# Reading an antibody interface on a JAB domain protein

The surface this antibody covers is made of two helices, a short strand and their neighboring loops, with nonpolar patches set among charged side chains. It belongs to our target, a JAB domain-containing protein from Actinomycetota. Every structure here is modelled, and every effect on binding is a computed judgment rather than a measurement.

The target: MDLFAAIREAMISHARRCLPEEACGLLAFDGAGALRRAYCLANADHSATGFTVDPDDHFRVLGDAETRGWTVGGVFHSHPVSAATPSRTDIARSLDPTWLHVIVGLVDTDVPDVRGWRITDGEATEEPLVLVPPIASPEEKGGA

The starting antibody Fv: VH: QVQLQQWGAGLLKPSETLSLTCGVYGESFSGHHWSWVRQPPGKRLEWIGEIRDIGYTLYHPSLKSRVTISLDMSKNQFSLNLTSVTAADTAVYFCARITISFTDPSDPWGQGTLVTVSS VL: DIQMTQSPSFVSASVGDRVTITCRASQGVHNFLAWYQQKPGKAPKLVIYAVDKLQSGVPSRFSGSGSGTEFTLTISSLQPEDFATYYCQHSLNHISFGQGTKLEIK

Modelled complex:
Amino acid sequence: MDLFAAIREAMISHARRCLPEEACGLLAFDGAGALRRAYCLANADHSATGFTVDPDDHFRVLGDAETRGWTVGGVFHSHPVSAATPSRTDIARSLDPTWLHVIVGLVDTDVPDVRGWRITDGEATEEPLVLVPPIASPEEKGGA
Amino acid sequence: QVQLQQWGAGLLKPSETLSLTCGVYGESFSGHHWSWVRQPPGKRLEWIGEIRDIGYTLYHPSLKSRVTISLDMSKNQFSLNLTSVTAADTAVYFCARITISFTDPSDPWGQGTLVTVSS
Amino acid sequence: DIQMTQSPSFVSASVGDRVTITCRASQGVHNFLAWYQQKPGKAPKLVIYAVDKLQSGVPSRFSGSGSGTEFTLTISSLQPEDFATYYCQHSLNHISFGQGTKLEIK
Repeated sequence: MDLFAAIREAMISHARRCLPEEACGLLAFDGAGALRRAYCLANADHSATGFTVDPDDHFRVLGDAETRGWTVGGVFHSHPVSAATPSRTDIARSLDPTWLHVIVGLVDTDVPDVRGWRITDGEATEEPLVLVPPIASPEEKGGA
Repeated sequence: QVQLQQWGAGLLKPSETLSLTCGVYGESFSGHHWSWVRQPPGKRLEWIGEIRDIGYTLYHPSLKSRVTISLDMSKNQFSLNLTSVTAADTAVYFCARITISFTDPSDPWGQGTLVTVSS
Repeated sequence: DIQMTQSPSFVSASVGDRVTITCRASQGVHNFLAWYQQKPGKAPKLVIYAVDKLQSGVPSRFSGSGSGTEFTLTISSLQPEDFATYYCQHSLNHISFGQGTKLEIK
């Protein structure tokens, strides 16, 4: 899965600004399956060890993605003090095996660790994220 | 519905410490980033830093060595201290709520406080 | 460190005119881009957030757009209350503002 530098930086910046709480958000993909946007959201739990996306926020994100021709098909959250690997709770809460799960690890806040995961039948498998470096600035395509 | 009001001394001598306070009315601190921003006369807005409702701070690197932002949860207030001021620190200072969420834009700003550092 | 550059620095326009203000970022800011309106002696007011989302209570004649490193604020038909200075702002890592665009009555 290609990860554009601007999207990676958006998730990291959101995660840092939410410390010591877990940050969370939703991921949207275009018709070709490319990750186009990270929607940075408030963590309704206000917790360092868990997260919840508010259903009203989720609904509003679906609406925005639809106007752009994108599909919401992933979630990201941060681990303020643990590795960028799914916890037992993360695995247990996964309901859709087709979603990409991105975890931003901030054990070292100066050297964040960003990893992708697929969770199927209670098993997490790493989805490698391939950083696409910026040329001058990554272009975000609006809907066509 | 949320209102920010700010106060503090507006006239300083070089080397003194700037101290401003912002009161938050109509809502609690929870779930928000609380910022200080300044505007030198005729120039652009400059972000100074922010504080979380739980005490975590982030400062602009150019000011980090001189800036402290702090909370008083019991009074629903946050404050700015900027040490070792010079004439270059003359500006209107604003407190503000700045959003971290795609779906929860924040606005308000405080009324502004002119701080003048005499040369 | 992300630099925000606005153009033009100054616009002279009449009521009813369409105005476009451009903001260029030195690197990508994703959707962490906002536009503020400021009148003399007043605090800035949020107009547009997340590139193209209209703040509550802001008239629909204001719109935002952009992709890559270039973003625009458009006022489709100027009203007397729209004459002000406009700033773009990013909040990706450290918050930074453009230098402003002063919009004056012709």

Numbering runs sequentially along each chain. Antibody residues are marked heavy-chain or light-chain, and unmarked residues are the target's. Each trial mutates the parent, meaning the best design so far.

## Trial 1

Heavy-chain Y56, in CDR-H2, rests on the target's L19 and P20, while light-chain N31, in CDR-L1, grazes R37 and A38. What is the net effect on binding of heavy-chain Y56R with light-chain N31D?

A predicted gain, and this becomes the parent. The arginine keeps both loop contacts and adds a hydrogen bond to the backbone of R16, while the aspartate forms a salt bridge with R37. Either new polar link could be responsible.

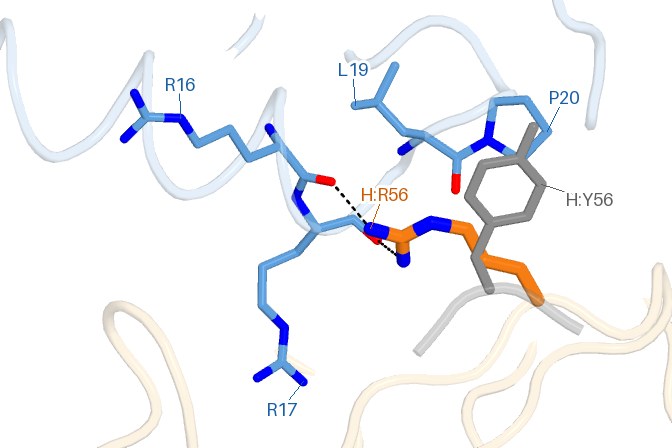
Heavy-chain Y56R near R16, R17, L19 and P20, with the old side chain gray, the new one orange and target residues blue. In every panel, a dashed line is a polar contact in that particular model; the description keeps to bonds found in a majority of the models.

## Trial 2

Heavy-chain S101, in CDR-H3, lies against the target's L41. Does S101F improve binding, or is it a liability?

It improves predicted binding and is carried forward. The phenylalanine reaches H14 and A42 as well as L41. Its ring probably buries surface between helix and loop that serine is too small to cover.

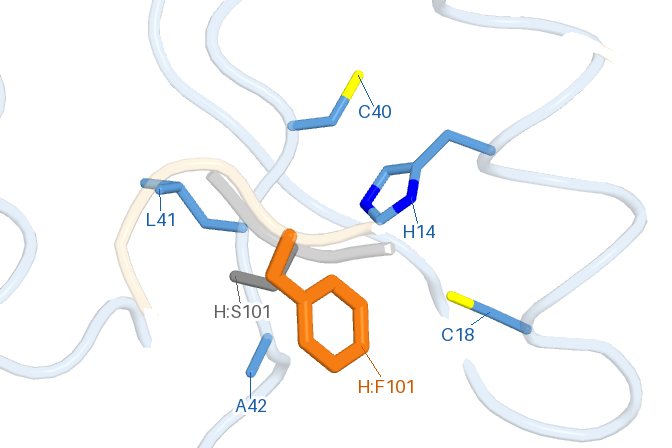
Heavy-chain S101F among H14, C18, C40, L41 and A42.

## Trial 3

Heavy-chain P105 has no steady target contact. Light-chain H30 touches A10 and R37 and hydrogen-bonds to the backbone of A38. Is heavy-chain P105E with light-chain H30D affinity-enhancing, affinity-reducing or neutral?

Affinity-reducing, by prediction. The glutamate finds no partner, and the aspartate keeps only A10. Hydrogen bonds from heavy-chain T103 to D57 and from light-chain N93 to the R17 backbone also disappear. Losing the histidine's hold on the strand may matter, as may loosening CDR-H3 by removing a proline.

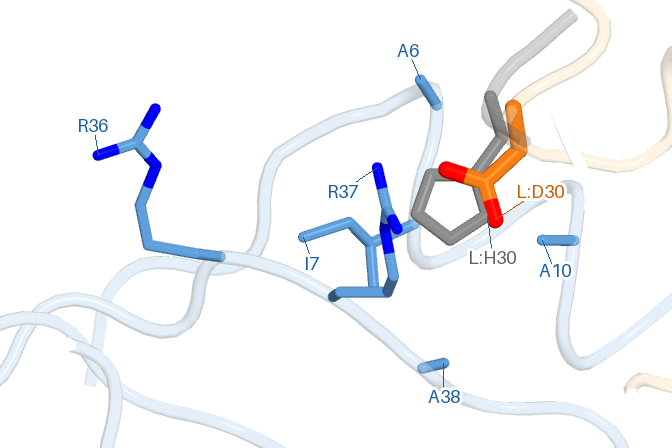
Light-chain H30D beside A6, I7, A10, R36, R37 and A38.

## Trial 4

Light-chain D31 pairs with R37, and light-chain S91, in CDR-L3, makes a backbone hydrogen bond to R17. Is the effect of light-chain D31S/S91T on affinity positive, negative or null?

Strongly negative in the prediction. The variant has no reliable placement on the target, so we cannot read its contacts. Serine lacks the charge for the salt bridge, and threonine's extra methyl might crowd the loop, but both explanations are conjecture.

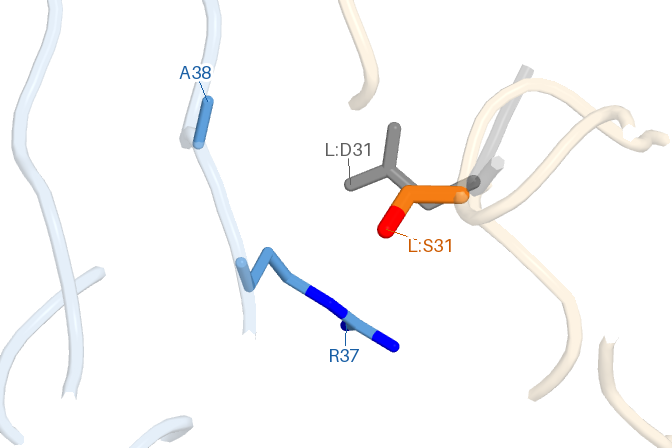
Light-chain D31S near R37 and A38, with the variant laid onto the parent's pose.

## Trial 5

Light-chain F32 covers A10 and C40, and light-chain L92 touches A10 and makes a backbone hydrogen bond to S13. What is the net result of light-chain F32E/L92R?

A large predicted loss. The glutamate only brushes C40. The arginine still meets A10, but the S13 bond is gone, as is the one from light-chain N93 to R17. This small nonpolar patch probably offers charged groups little in return for the water they shed.

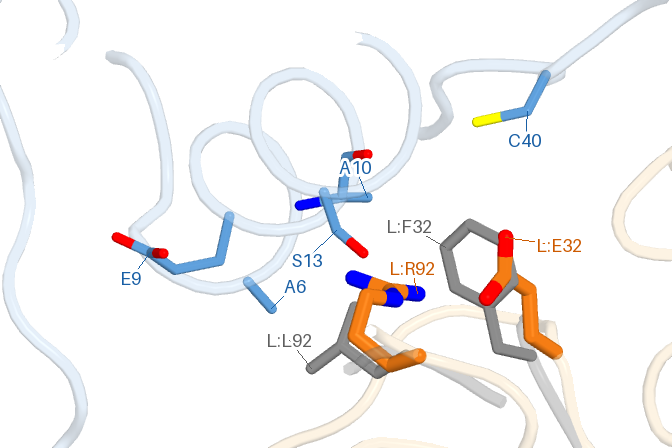
Light-chain F32E/L92R around A6, E9, A10, S13 and C40.

## Trial 6

Back in CDR-H3, heavy-chain I100 leans on R17, and heavy-chain D104 has no lasting contact. Does heavy-chain I100V/D104P help binding or hinder it?

It is predicted to help, and both mutations enter the parent. Valine keeps the R17 contact, proline settles against R60, and heavy-chain F101 now reaches C18. A smaller side chain and a stiffer backbone may let the loop sit closer, though we cannot divide the credit.

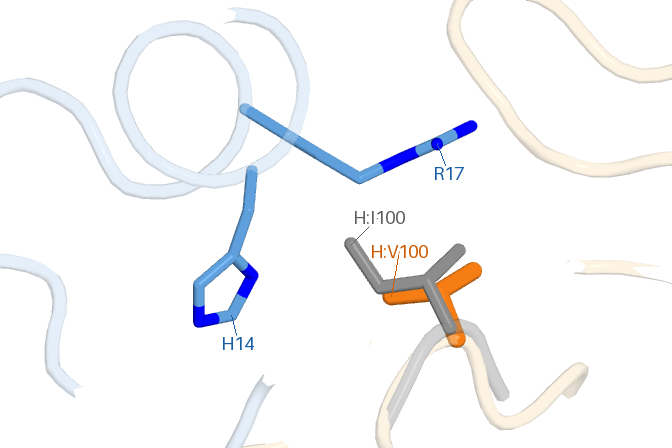
Heavy-chain I100V beside H14 and R17.

## Trial 7

Heavy-chain R52, in CDR-H2, touches C18, hydrogen-bonds to the backbones of C18 and L19, and forms a salt bridge with E21. Would you class R52N as enhancing affinity, reducing it or neutral?

It reduces predicted affinity. Asparagine retains only the L19 bond, and heavy-chain R56 loses its own bond to that backbone. Arginine's length and charge seem necessary to engage the backbone and E21 together.

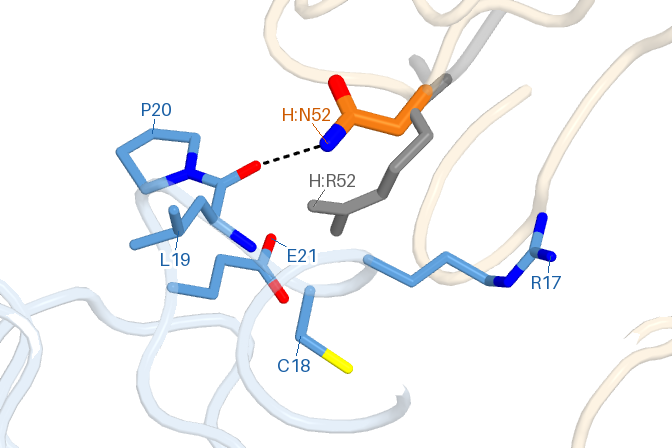
Heavy-chain R52N alongside R17, C18, L19, P20 and E21.

## Trial 8

Heavy-chain F101 contacts H14, C18, L41 and A42. Light-chain D52, in CDR-L2, pairs with R68 but sits near the like-charged D64. Is the effect of heavy-chain F101Y with light-chain D52L positive, negative or null?

Markedly negative, as computed. Tyrosine keeps its neighbors except C18, and leucine hardly reaches R68. The lost salt bridge may outweigh any relief from repulsion, or the added hydroxyl may fit poorly.

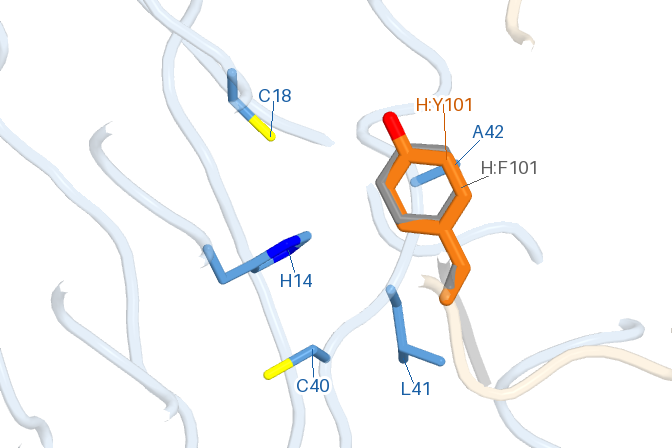
Heavy-chain F101Y among H14, C18, C40, L41 and A42.

## Trial 9

Heavy-chain R52 holds the C18 to E21 stretch, while light-chain K53, in CDR-L2, forms a salt bridge with D64 and lies near R68. What is the net effect of heavy-chain R52N with light-chain K53E?

A large loss in predicted binding. Asparagine again keeps only its L19 bond, the glutamate faces the negative D64, and light-chain H30 slips off I7. Since heavy-chain R52N alone costs less, the charge reversal probably adds harm of its own.

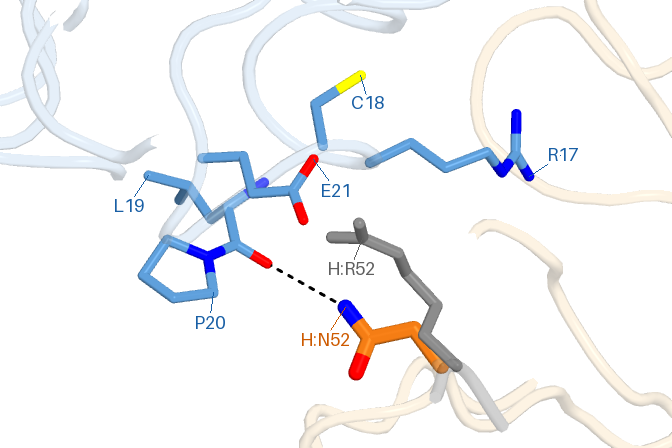
Heavy-chain R52N with R17, C18, L19, P20 and E21.

## Trial 10

Heavy-chain D53 has no steady partner on the target, and light-chain K53 pairs with D64. Is heavy-chain D53S with light-chain K53E an improvement or a liability?

A serious predicted liability. The serine remains out of steady contact, the glutamate again confronts D64, and light-chain H30 loses I7, R37 and its A38 bond. Two large losses now share this reversal, suggesting that pairing with D64 matters more than avoiding R68.

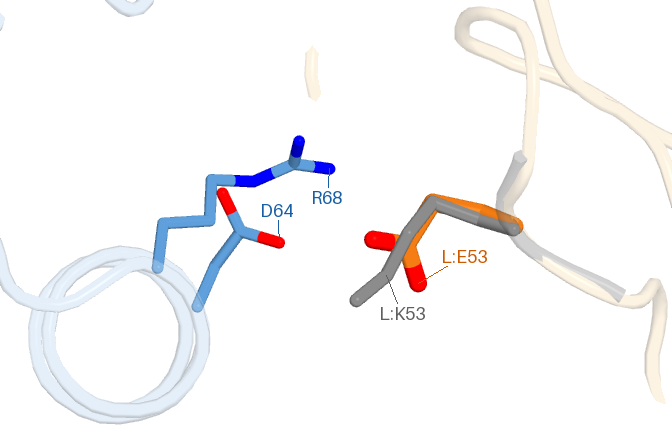
Light-chain K53E near D64 and R68.

## Trial 11

Heavy-chain I54, in CDR-H2, rests on P20, and heavy-chain P104 on R60. Is heavy-chain I54K/P104R affinity-enhancing, affinity-reducing or neutral?

Sharply affinity-reducing, in the prediction. Neither new side chain holds a contact, and the antibody shifts. Heavy-chain R52 loses its L19 bond and heavy-chain F101 loses C18. Flexible, charged side chains are probably poor substitutes for compact nonpolar ones here, especially with R60 already positive.

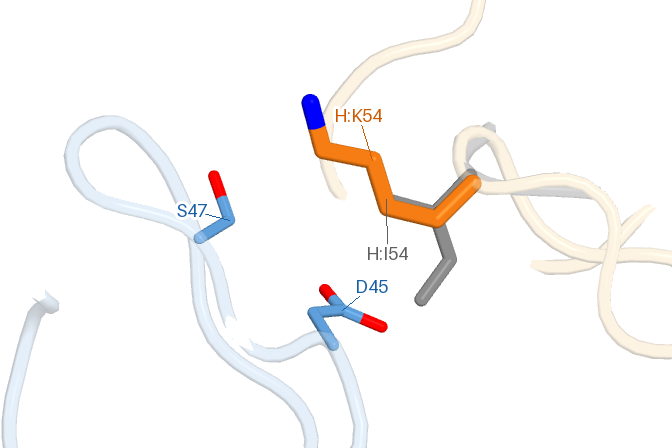
Heavy-chain I54K near D45 and S47, with the parent laid onto the variant's pose.

## Trial 12

Heavy-chain G31, in CDR-H1, just brushes H46, and light-chain S91 makes its backbone hydrogen bond to R17. Is heavy-chain G31N with light-chain S91E positive, negative or null for affinity?

The computed effect is strongly negative. Yet asparagine packs against H46, glutamate trades the hydrogen bond for a salt bridge with R17, and heavy-chain H33 bonds to the R17 backbone. These contacts do not explain the loss. The pose shifts, so perhaps the larger side chains fit only by disturbing the whole arrangement.

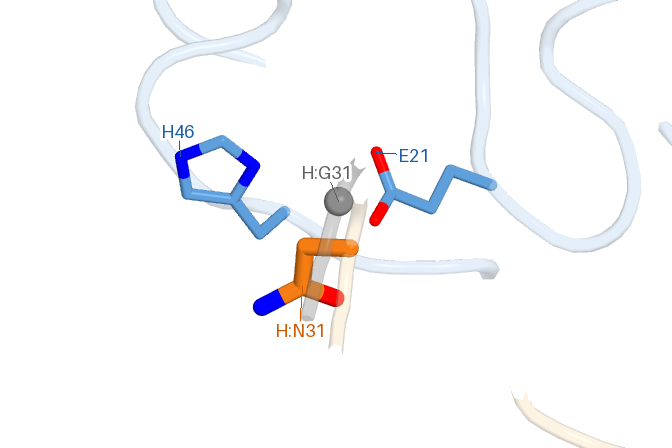
Heavy-chain G31N near E21 and H46, with the parent laid onto the variant's pose.

## Trial 13

Heavy-chain V100 sits against R17, and light-chain D52 pairs with R68. What net change in binding follows from heavy-chain V100L with light-chain D52Y?

A large predicted loss, with no dependable pose to inspect. Leucine lacks the branch next to the backbone that valine and isoleucine share, which might matter. Tyrosine, like the leucine tried earlier at light-chain position 52, cannot form the R68 salt bridge.

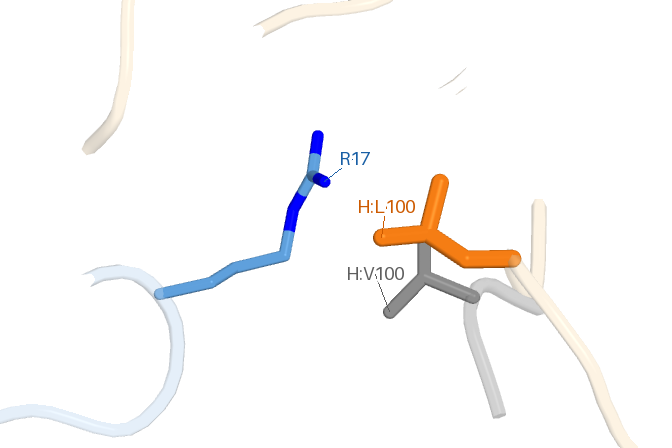
Heavy-chain V100L beside R17, with the variant laid onto the parent's pose.

## Trial 14

Light-chain H94, in CDR-L3, makes only glancing contact with R17. Does H94Y improve binding, or is it a liability?

Neither: predicted binding is about the same, and the parent stays. Tyrosine also just skims R17, so this position seems peripheral enough to accept either ring.

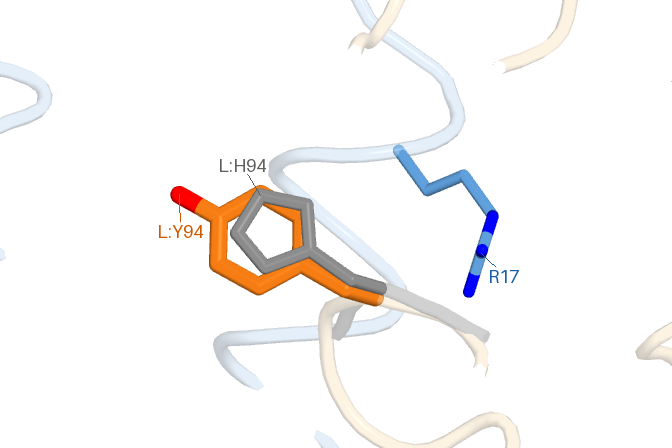
Light-chain H94Y near R17.

## Trial 15

Heavy-chain E50, in CDR-H2, forms a salt bridge with R17, and light-chain L92 lies along E9, A10 and S13. Does heavy-chain E50I with light-chain L92F enhance affinity, reduce it or leave it unchanged?

It greatly reduces predicted affinity, and the complex cannot be modelled with confidence. Isoleucine would deprive R17 of its countercharge, and phenylalanine might be too bulky against the helix. Either could be the cause.

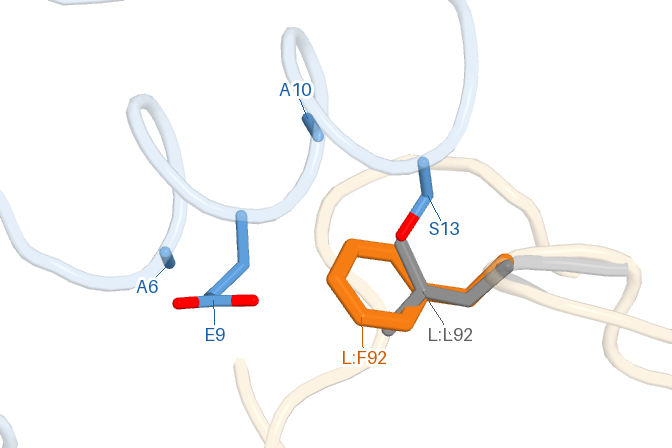
Light-chain L92F by A6, E9, A10 and S13, with the variant laid onto the parent's pose.

## Trial 16

Heavy-chain R56 touches L19 and hydrogen-bonds to its backbone. Light-chain H30 contacts I7, A10 and R37 and bonds to the A38 backbone. Is the effect of heavy-chain R56Y with light-chain H30D positive, negative or null?

Negative, by prediction. The restored tyrosine covers L19 and P20 without the hydrogen bond, and the aspartate only skims the helix and strand. New contacts from heavy-chain H33 to R17, light-chain L92 to A6 and light-chain N93 to S13 apparently do not compensate. Both trials containing light-chain H30D lose the A38 bond, though neither isolates that mutation.

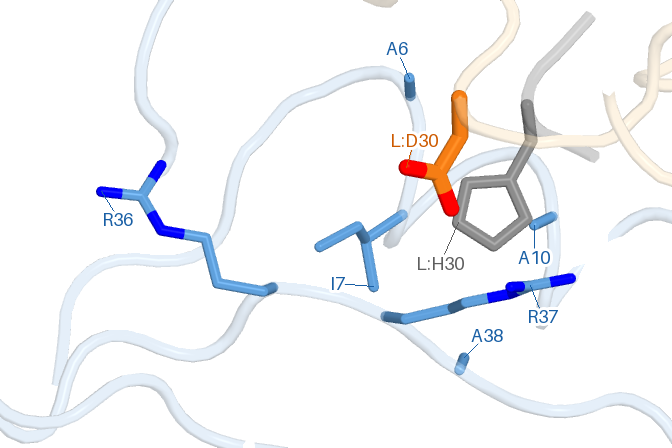
Light-chain H30D with A6, I7, A10, R36, R37 and A38.

## What this target wants

The best design comes from trial 6 and carries heavy-chain Y56R/I100V/S101F/D104P with light-chain N31D. Its interface is modelled confidently, and its predicted binding is far better than the start's.

Its sequence: VH: QVQLQQWGAGLLKPSETLSLTCGVYGESFSGHHWSWVRQPPGKRLEWIGEIRDIGRTLYHPSLKSRVTISLDMSKNQFSLNLTSVTAADTAVYFCARITVFFTPPSDPWGQGTLVTVSS VL: DIQMTQSPSFVSASVGDRVTITCRASQGVHDFLAWYQQKPGKAPKLVIYAVDKLQSGVPSRFSGSGSGTEFTLTISSLQPEDFATYYCQHSLNHISFGQGTKLEIK

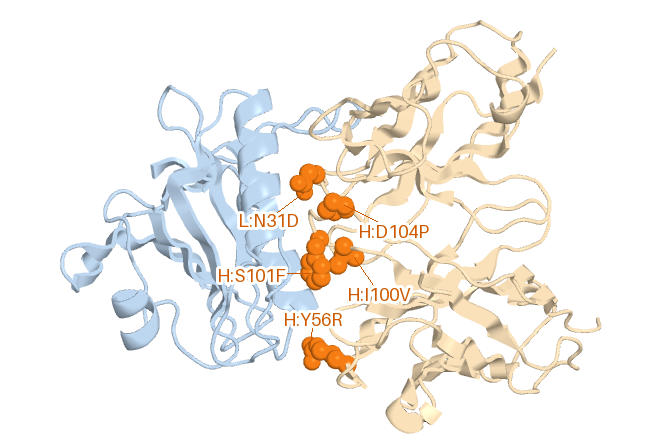
The final complex, with the target pale blue, the antibody pale orange and side chains that differ from the start as orange spheres.

The predictions favor a largely nonpolar CDR-H3. Heavy-chain F101, the one gain traced to a single mutation, covers H14, C18, L41 and A42. Heavy-chain F102, never varied, lies on Y39, L41, V61 and D64 and bonds backbone to backbone with C40. Compact heavy-chain V100 and P104 meet R17 and R60, and heavy-chain T103 hydrogen-bonds to D57.

Around this core, they favor matched charges: heavy-chain E50 for R17, heavy-chain R52 for E21, light-chain D52 for R68 and light-chain K53 for D64. Light-chain D31 can pair with R37, though that bridge is not evident in the final model. Exposed target backbone appears to suit hydrogen-bond donors, with heavy-chain R56 at L19 and light-chain H30 at A38. Nonpolar side chains suit heavy-chain position 54 over P20 and light-chain positions 32 and 92 over A10.

Most of the cautions rest on paired mutations, but the predictions argue against putting charges on those nonpolar contacts, shortening heavy-chain R52, placing an acid opposite D64, or enlarging light-chain S91. A new salt bridge is not enough to justify a mutation when the rest of the interface moves with it.